A nanobody against a bacterial DUF5348 domain-containing protein

The binder covers a surface of strands and loops on this DUF5348 protein, where an exposed hydrophobic strand lies beside a cluster of acidic side chains.

Target: MLKEGYLFLNDGKRFAIDGYYWTCGDSIEIYDDGEWLKGRIEANNDGQYYATDGLWVIYLKEGLKVRAVD

Starting nanobody: QVQLQESGGGLVQAGESLRLSCAASGGTLSDYVMGWFRQAPGKEREFVASIMSDPPFTYAMDFVKGRFTISRDNSKNTLYLQMNSLKPEDTAVYYCAAGSNTRWRPRDSSYFYWGQGTQVTVSS

This is the structural model for those sequences.
């Protein structure tokens, strides 16, 4: 079941929405400028999470509109 | 305020090479996604290549892939575009741009600072 919401940091320091959280390697969709962008979660050397499909990059932060990928 | 100054454009023959430079002041290049765009007469400005420090990604569009290489020298705060095997269709004004390192897409709206452009003309 596809879940949609606004990202927050949960108690485990993972980016989450109600009922779902992401780790490295997980697929995510991020709403940006009128479009849903599908990418995969990765982390940089400082442990900061971003999403990318090899073309675009969006660092995760609280308040991003996202949805889980089925 | 980041200011960008392109140089190295000119007139060349097809098959030749040219290296563009983009010197930055008022900011550090590694804090931005740096990119090259180009605009040919009568066409929309188009994305060419980008370089990001973290993650350390470089990307070039298929129409220049294998011919153009983006690079930077952080000690000189300068971005480069090496253009090899130039073709007449590469004729354009080339723009250097600096954009968000946290929310980046290969389009004009991701870039905050722009140079004034340098003309590259490739004759057959």
């Amino acid at each position: 079941m596809l879940k949609e919401g606004y990202l927050f940091l949960n108690d485990g320091k993972r980016f989450a929405i109600d009922g779902y959280y992401w780790t490295c390697g997980d697929s995510i969709e991020i709403y940006d400028d009128g479009e849903w962008l599908k990418g995969r979660i990765e982390a940089n050397n400082d442990g900061q999470y971003y999403a990318t499909d090899g073309l675009w990059v969006i660092y995760l932060k609280e308040g991003l509109k996202v949805r889980a990928v089925d | 305020q980041v200011q960008l100054q392109e140089s190295g454009g000119g007139l060349v023959q097809a098959g030749e090479s040219l290296r563009l430079s983009c010197a930055a002041s008022g900011g550090t290049l590694s804090d931005y996604v740096m990119g090259w765009f180009r605009q040919a007469p009568g066409k929309e400005r188009e994305f060419v290549a980008s370089i990001m420090s973290d993650p350390p990604f470089t990307y070039a569009m298929d129409f220049v892939k294998g011919r153009f290489t983006i690079s930077r020298d952080n000690s000189k705060n300068t971005l480069y575009l090496q253009m090899n095997s130039l073709k007449p269709e590469d004729t354009a004004v080339y723009y250097c741009a600096a954009g968000s390192n946290t929310r980046w897409r290969p389009r004009d709206s991701s870039y905050f600072y722009w140079g004034q452009g340098t003309q590259v003309t490739v004759s057959s």

Numbering runs sequentially along each chain, with no antibody scheme. All structures and binding effects here are computed, not measured.

At the start, the nanobody's CDR2 lies over target N44, Y50, L55, V57 and Y59. CDR3 makes backbone hydrogen bonds to target V57 and Y59, and its arginines reach target D32, D33 and E35. Each mutant is built on and compared with the reference, the best design so far.

1. W104F with P106T in CDR3 seems, in the prediction, to diminish affinity. Binder W104 rests against target L55 and W56 and pairs its backbone with V57, while binder P106 only grazes L55. The mutant cannot be placed reliably, so neither replacement can be singled out.

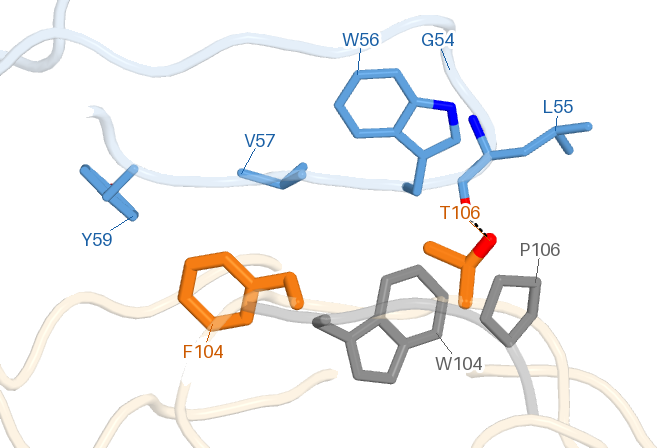
W104F and P106T near target L55, W56 and V57, with old side chains gray, new ones orange and target residues blue. Only one of the repeated predictions is pictured each time, with dashes for its possible hydrogen bonds; the text follows the consensus of the predictions, so the two can differ.

2. As a result of P55F and R105K, predicted affinity is lost. Binder P55 nestles against target Y50, V57 and Y59, and binder R105 bridges D32 and E35 while lying along L37 and W56. No dependable pose emerges; phenylalanine may be too bulky, or lysine a poor substitute for the broad guanidinium group.

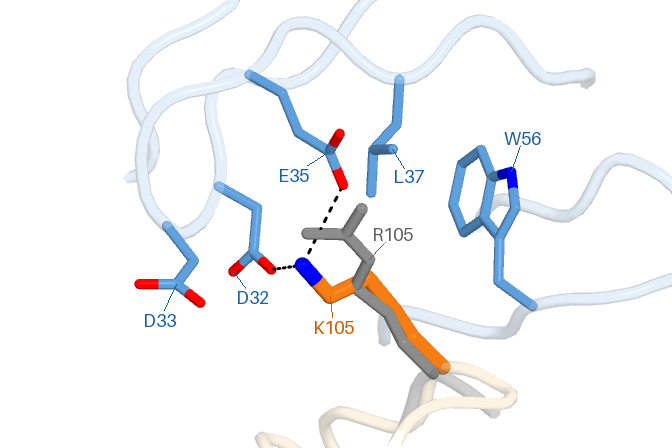
R105K with target D32, E35, L37 and W56.

3. D54Y with N101P improves modelled binding, and both enter the reference. Binder D54 hydrogen-bonds to target N44 but sits near the like charge of D46; tyrosine contacts both and hydrogen-bonds to D46 instead. Binder residue 101 just brushes target Y59 before and after. Relief of repulsion could contribute, as could a proline stiffening CDR3.

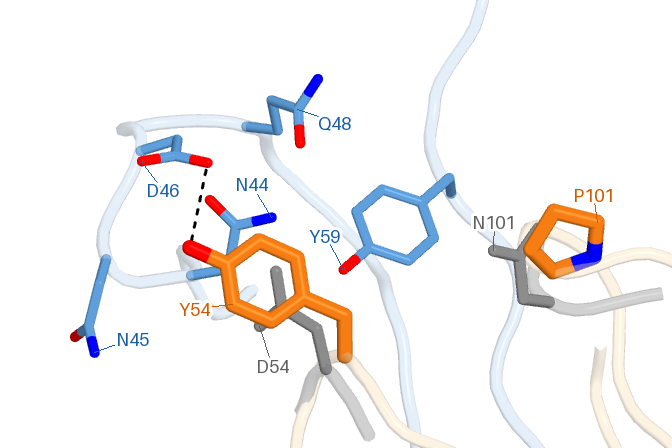
D54Y and N101P with target N44, D46 and Y59.

4. With Y59G and R105Y, predicted binding comes out far weaker than for the reference. Glycine removes the binder ring that leans on target L55, and tyrosine lacks the charge for salt bridges to target D32 and E35. Either loss could matter, but the pose is too uncertain to tell.

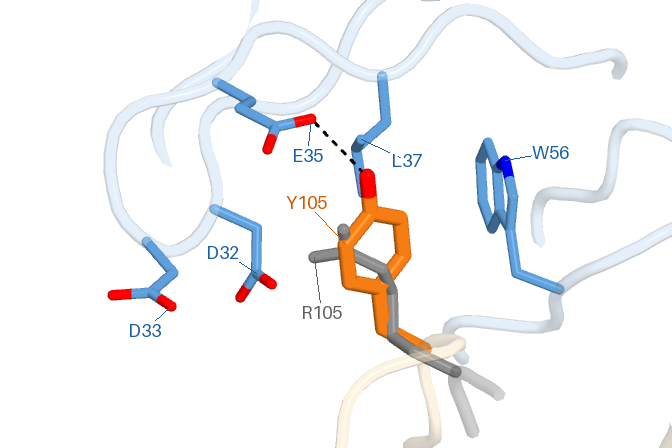
R105Y with target D32, E35, L37 and W56.

5. Y54N with P55T seems to diminish computed affinity sharply. These CDR2 neighbors cover target N44, D46, Y50 and Y59 in the reference. Small polar residues may offer less surface and a looser turn, though there is no trustworthy pose to show it.

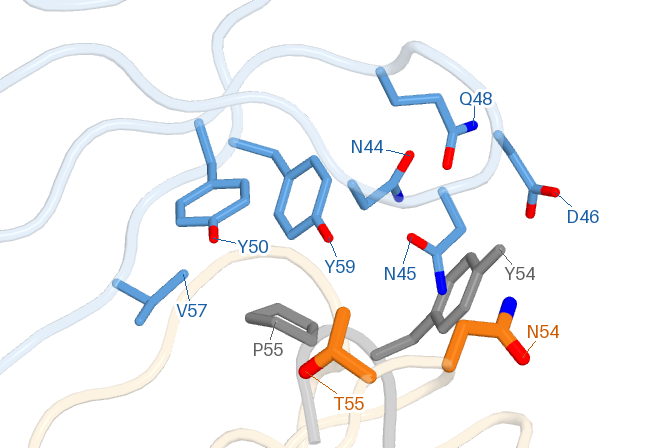
Y54N and P55T with target N44, D46, Y50 and Y59.

6. As a result of Y54D and W104L, predicted affinity is gained, and this mutant becomes the reference, still carrying P101. The restored aspartate recovers its hydrogen bond to target N44, despite the nearby D46. Leucine gives up the tryptophan's contacts with target L55 and W56 but keeps the backbone pairing with V57. Binder F57 regains contact with target V57, and binder R107 adds a hydrogen bond to the backbone of D33, so the smaller residue may let the loops settle.

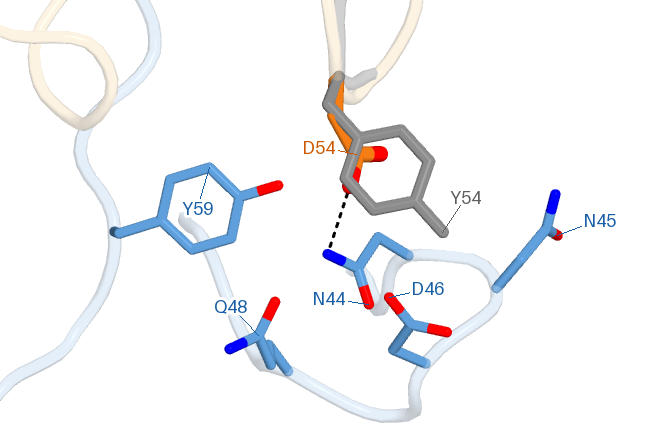
Y54D with target N44, D46 and Y59.

7. L104F with P106F greatly weakens modelled binding. Binder F104 keeps the backbone pairing and adds contact with target V57, while F106 presses against target L55. The added contacts do not explain the loss; replacing the proline may disturb the shape of CDR3.

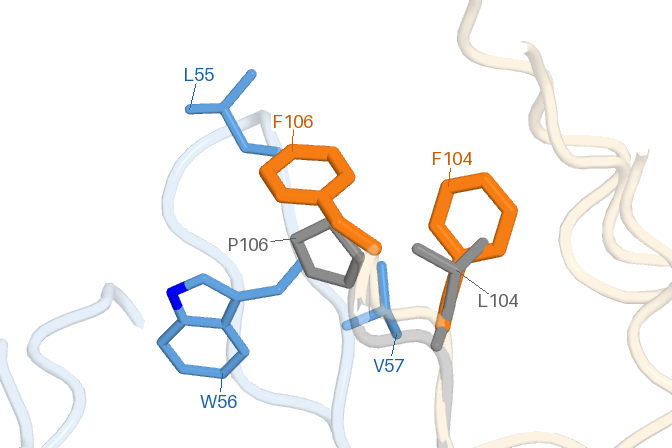
L104F and P106F with target L55, W56 and V57.

8. With R103N and S109I, computed binding falls far below the reference. The salt bridge from binder residue 103 to target D32 becomes a neutral hydrogen bond, and isoleucine cannot replace the serine's hydrogen bond to target D33. Both changes plausibly loosen the hold on the acidic cluster.

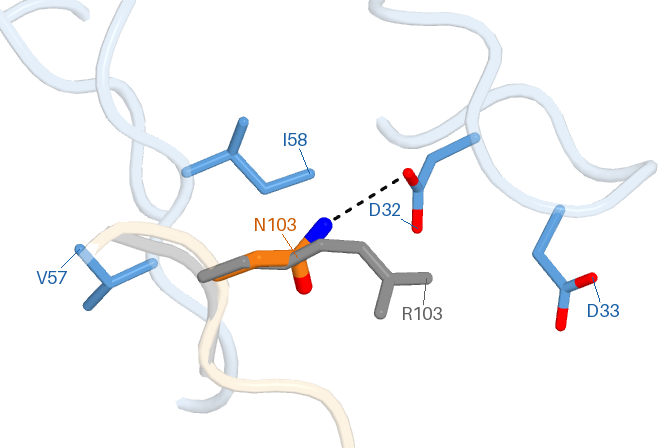
R103N with target D32 and D33.

9. P101L alone seems to diminish predicted affinity severely, leaving no reliable pose. Binder P101 hardly reaches target Y59, so I infer that its value lies in restraining the backbone just before the stretch that pairs with the target strand.

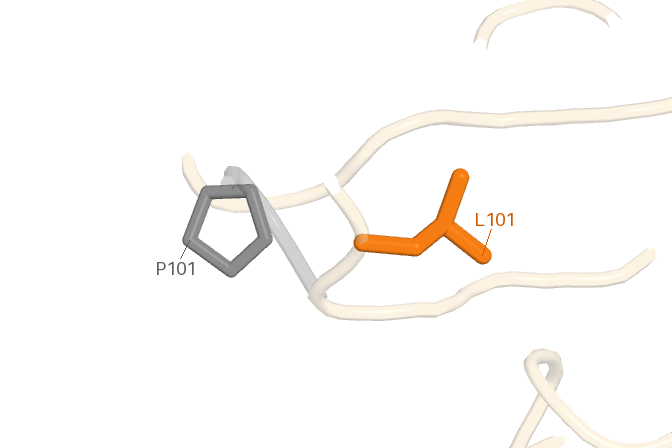
P101L, with the mutant laid onto the earlier design's pose and no target residue close enough to draw.

10. As a result of D54S and R105V, modelled affinity is lost. Serine exchanges the hydrogen bond to target N44 for one to Y59. Valine forfeits the salt bridges to target D32 and E35 and touches L55 instead. The pose shifts, and binder T102 pairs with target V57 rather than Y59, suggesting that one or both original residues help set the strand register.

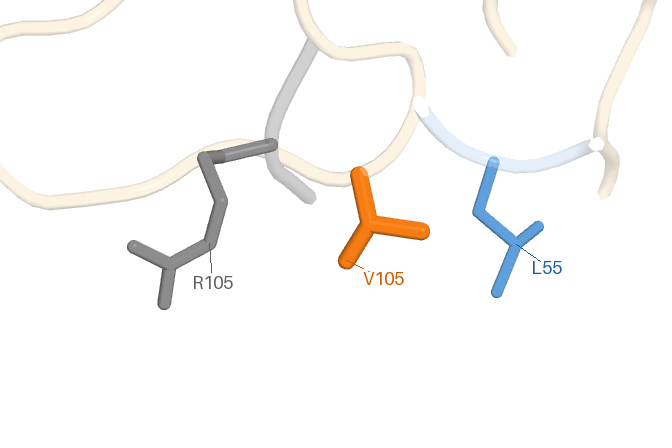
R105V with target L55, the old binder laid onto the new pose.

11. D54K alone weakens predicted binding greatly. Lysine might seem a natural partner for target D46, but it forms no salt bridge and merely skims Q48 and Y59. The hydrogen bonds to target N44 and Y59 go, as does binder P55's contact with Y59. Local fit apparently matters more here than charge.

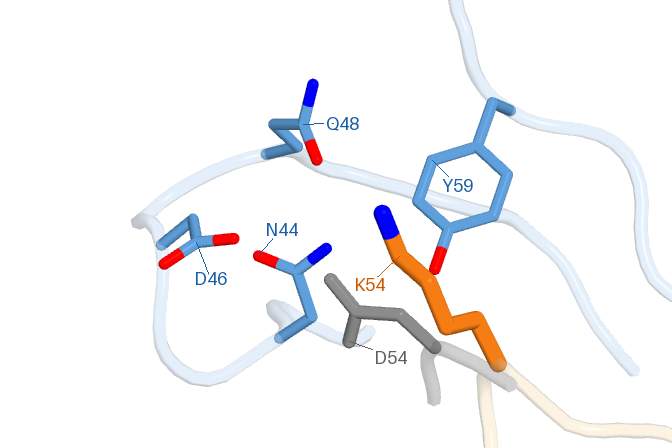
D54K with target N44, D46, Q48 and Y59.

12. With T102Y and L104H, computed binding comes out about equal to the reference, which is retained. Both binder positions keep their backbone hydrogen bonds, to target Y59 and V57 respectively, and histidine adds one to the backbone of L55. Main-chain pairing may explain why such different side chains are tolerated.

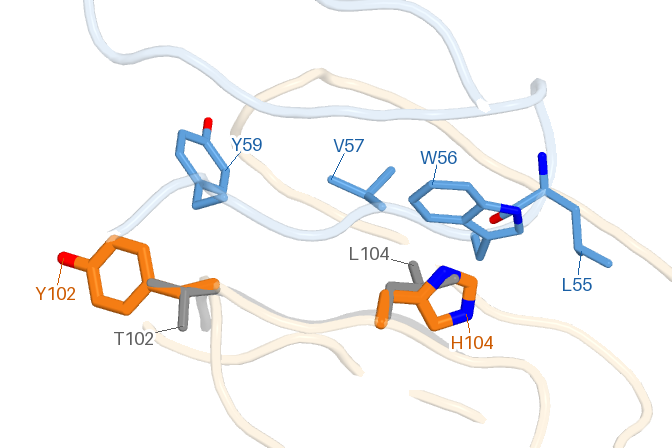
T102Y and L104H with target L55, V57 and Y59.

13. F57Y with P101R seems to diminish modelled affinity heavily. The new tyrosine hydrogen-bonds to target E42, while the arginine only grazes V57. The pose shifts, binder T102 pairs with target V57, and binder D54 loses its bond to N44. Losing the proline is a likely contributor, given P101L.

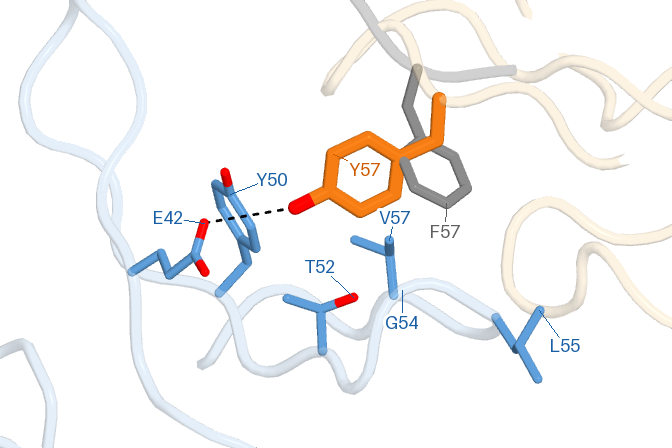
F57Y with target E42, T52, G54 and V57.

14. As a result of M52F and P101N, much predicted affinity is lost. Binder F52 covers target V57 and Y59 as methionine does, and N101 remains peripheral. Further along CDR3, however, R105 leaves target W56 and R107 loses its bond to the D33 backbone. This fits a shaping role for the proline, although M52F may contribute.

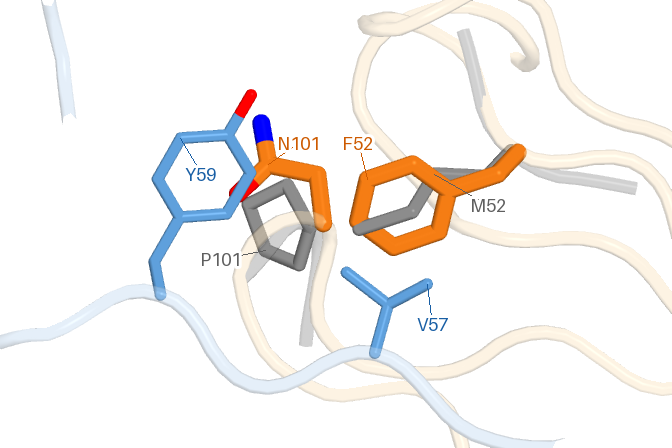
M52F and P101N with target V57 and Y59.

15. R103S with R105K markedly weakens computed binding. Serine abandons the salt bridge to target D32. Lysine bridges to D32 but loses E35, L37 and W56, and binder S109 lets go of target D33. A new salt bridge from binder R107 to D32 apparently cannot compensate.

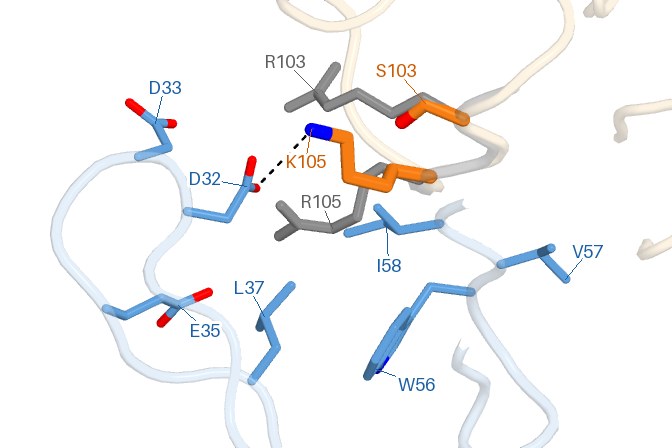
R105K and R103S with target D32, D33, E35, L37 and W56.

16. With R107K alone, predicted binding comes out stronger than for the reference, and the lysine is carried forward. It keeps the salt bridges to target D33 and E35 while shedding the arginine's other contacts with D33. The contacts do not account for the gain, but they suggest that a simple positive charge suffices here.

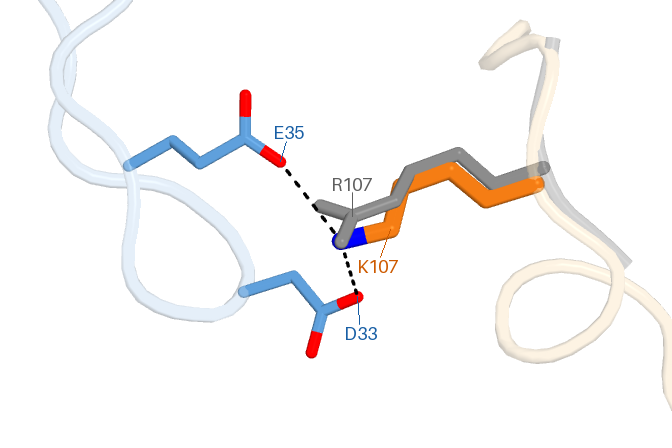
R107K with target D33 and E35.

17. L29I seems to leave modelled affinity intact, and the reference stands. This binder position in CDR1 makes no lasting contact with the target as either residue, consistent with a neutral exchange.

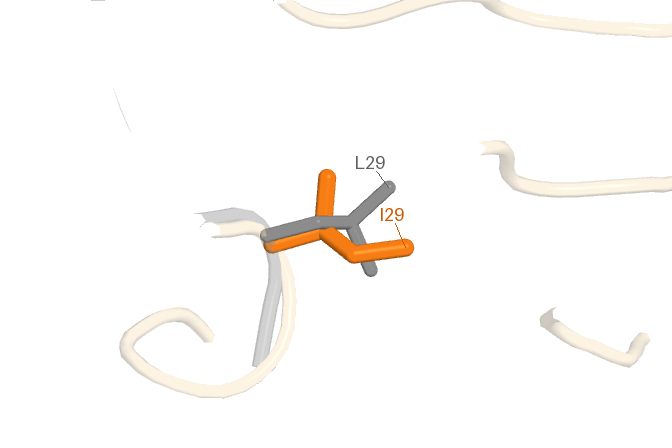
L29I, with no target residue close enough to draw.

The best design is the mutant from paragraph 16, carrying N101P, W104L and R107K. It is predicted to bind far better than the starting nanobody, with moderate confidence in the modelled interface.

Final nanobody: QVQLQESGGGLVQAGESLRLSCAASGGTLSDYVMGWFRQAPGKEREFVASIMSDPPFTYAMDFVKGRFTISRDNSKNTLYLQMNSLKPEDTAVYYCAAGSPTRLRPKDSSYFYWGQGTQVTVSS

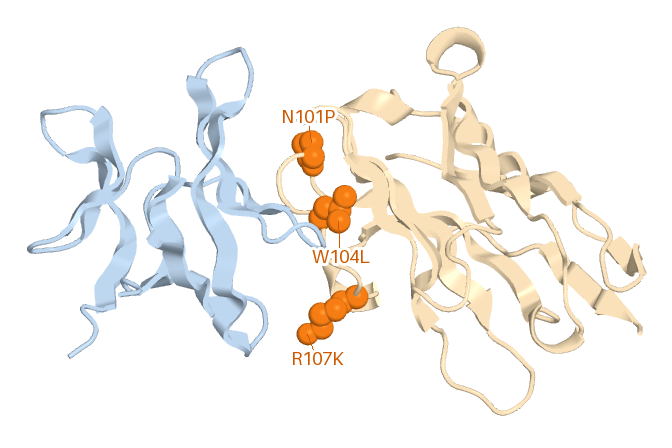
The final complex, with the target pale blue, the binder pale orange and side chains that differ from the start as orange spheres.

The predictions favor a binder that pairs with the target's exposed strand and brings positive charge to its acidic cluster. Binder positions 102 and 104 supply the backbone pairing to target Y59 and V57 and allow some variety of side chain, with threonine and leucine in the best design and proline favored just before them at 101. Facing target D32, D33 and E35, the preferred binder set is arginine at 103 and 105, lysine at 107 and serine at 109, although only 107 was tested alone. In CDR2, binder M52, P55, F57 and Y59 cover the hydrophobic face, while D54 hydrogen-bonds to target N44.

The predictions argue most directly against leucine at binder position 101 and lysine at 54. Every paired change that removes P101, R103, R105, P55 or P106 also fares worse, so these are best left in place, and extra bulk or an extra hydrogen bond is no assurance of better predicted binding.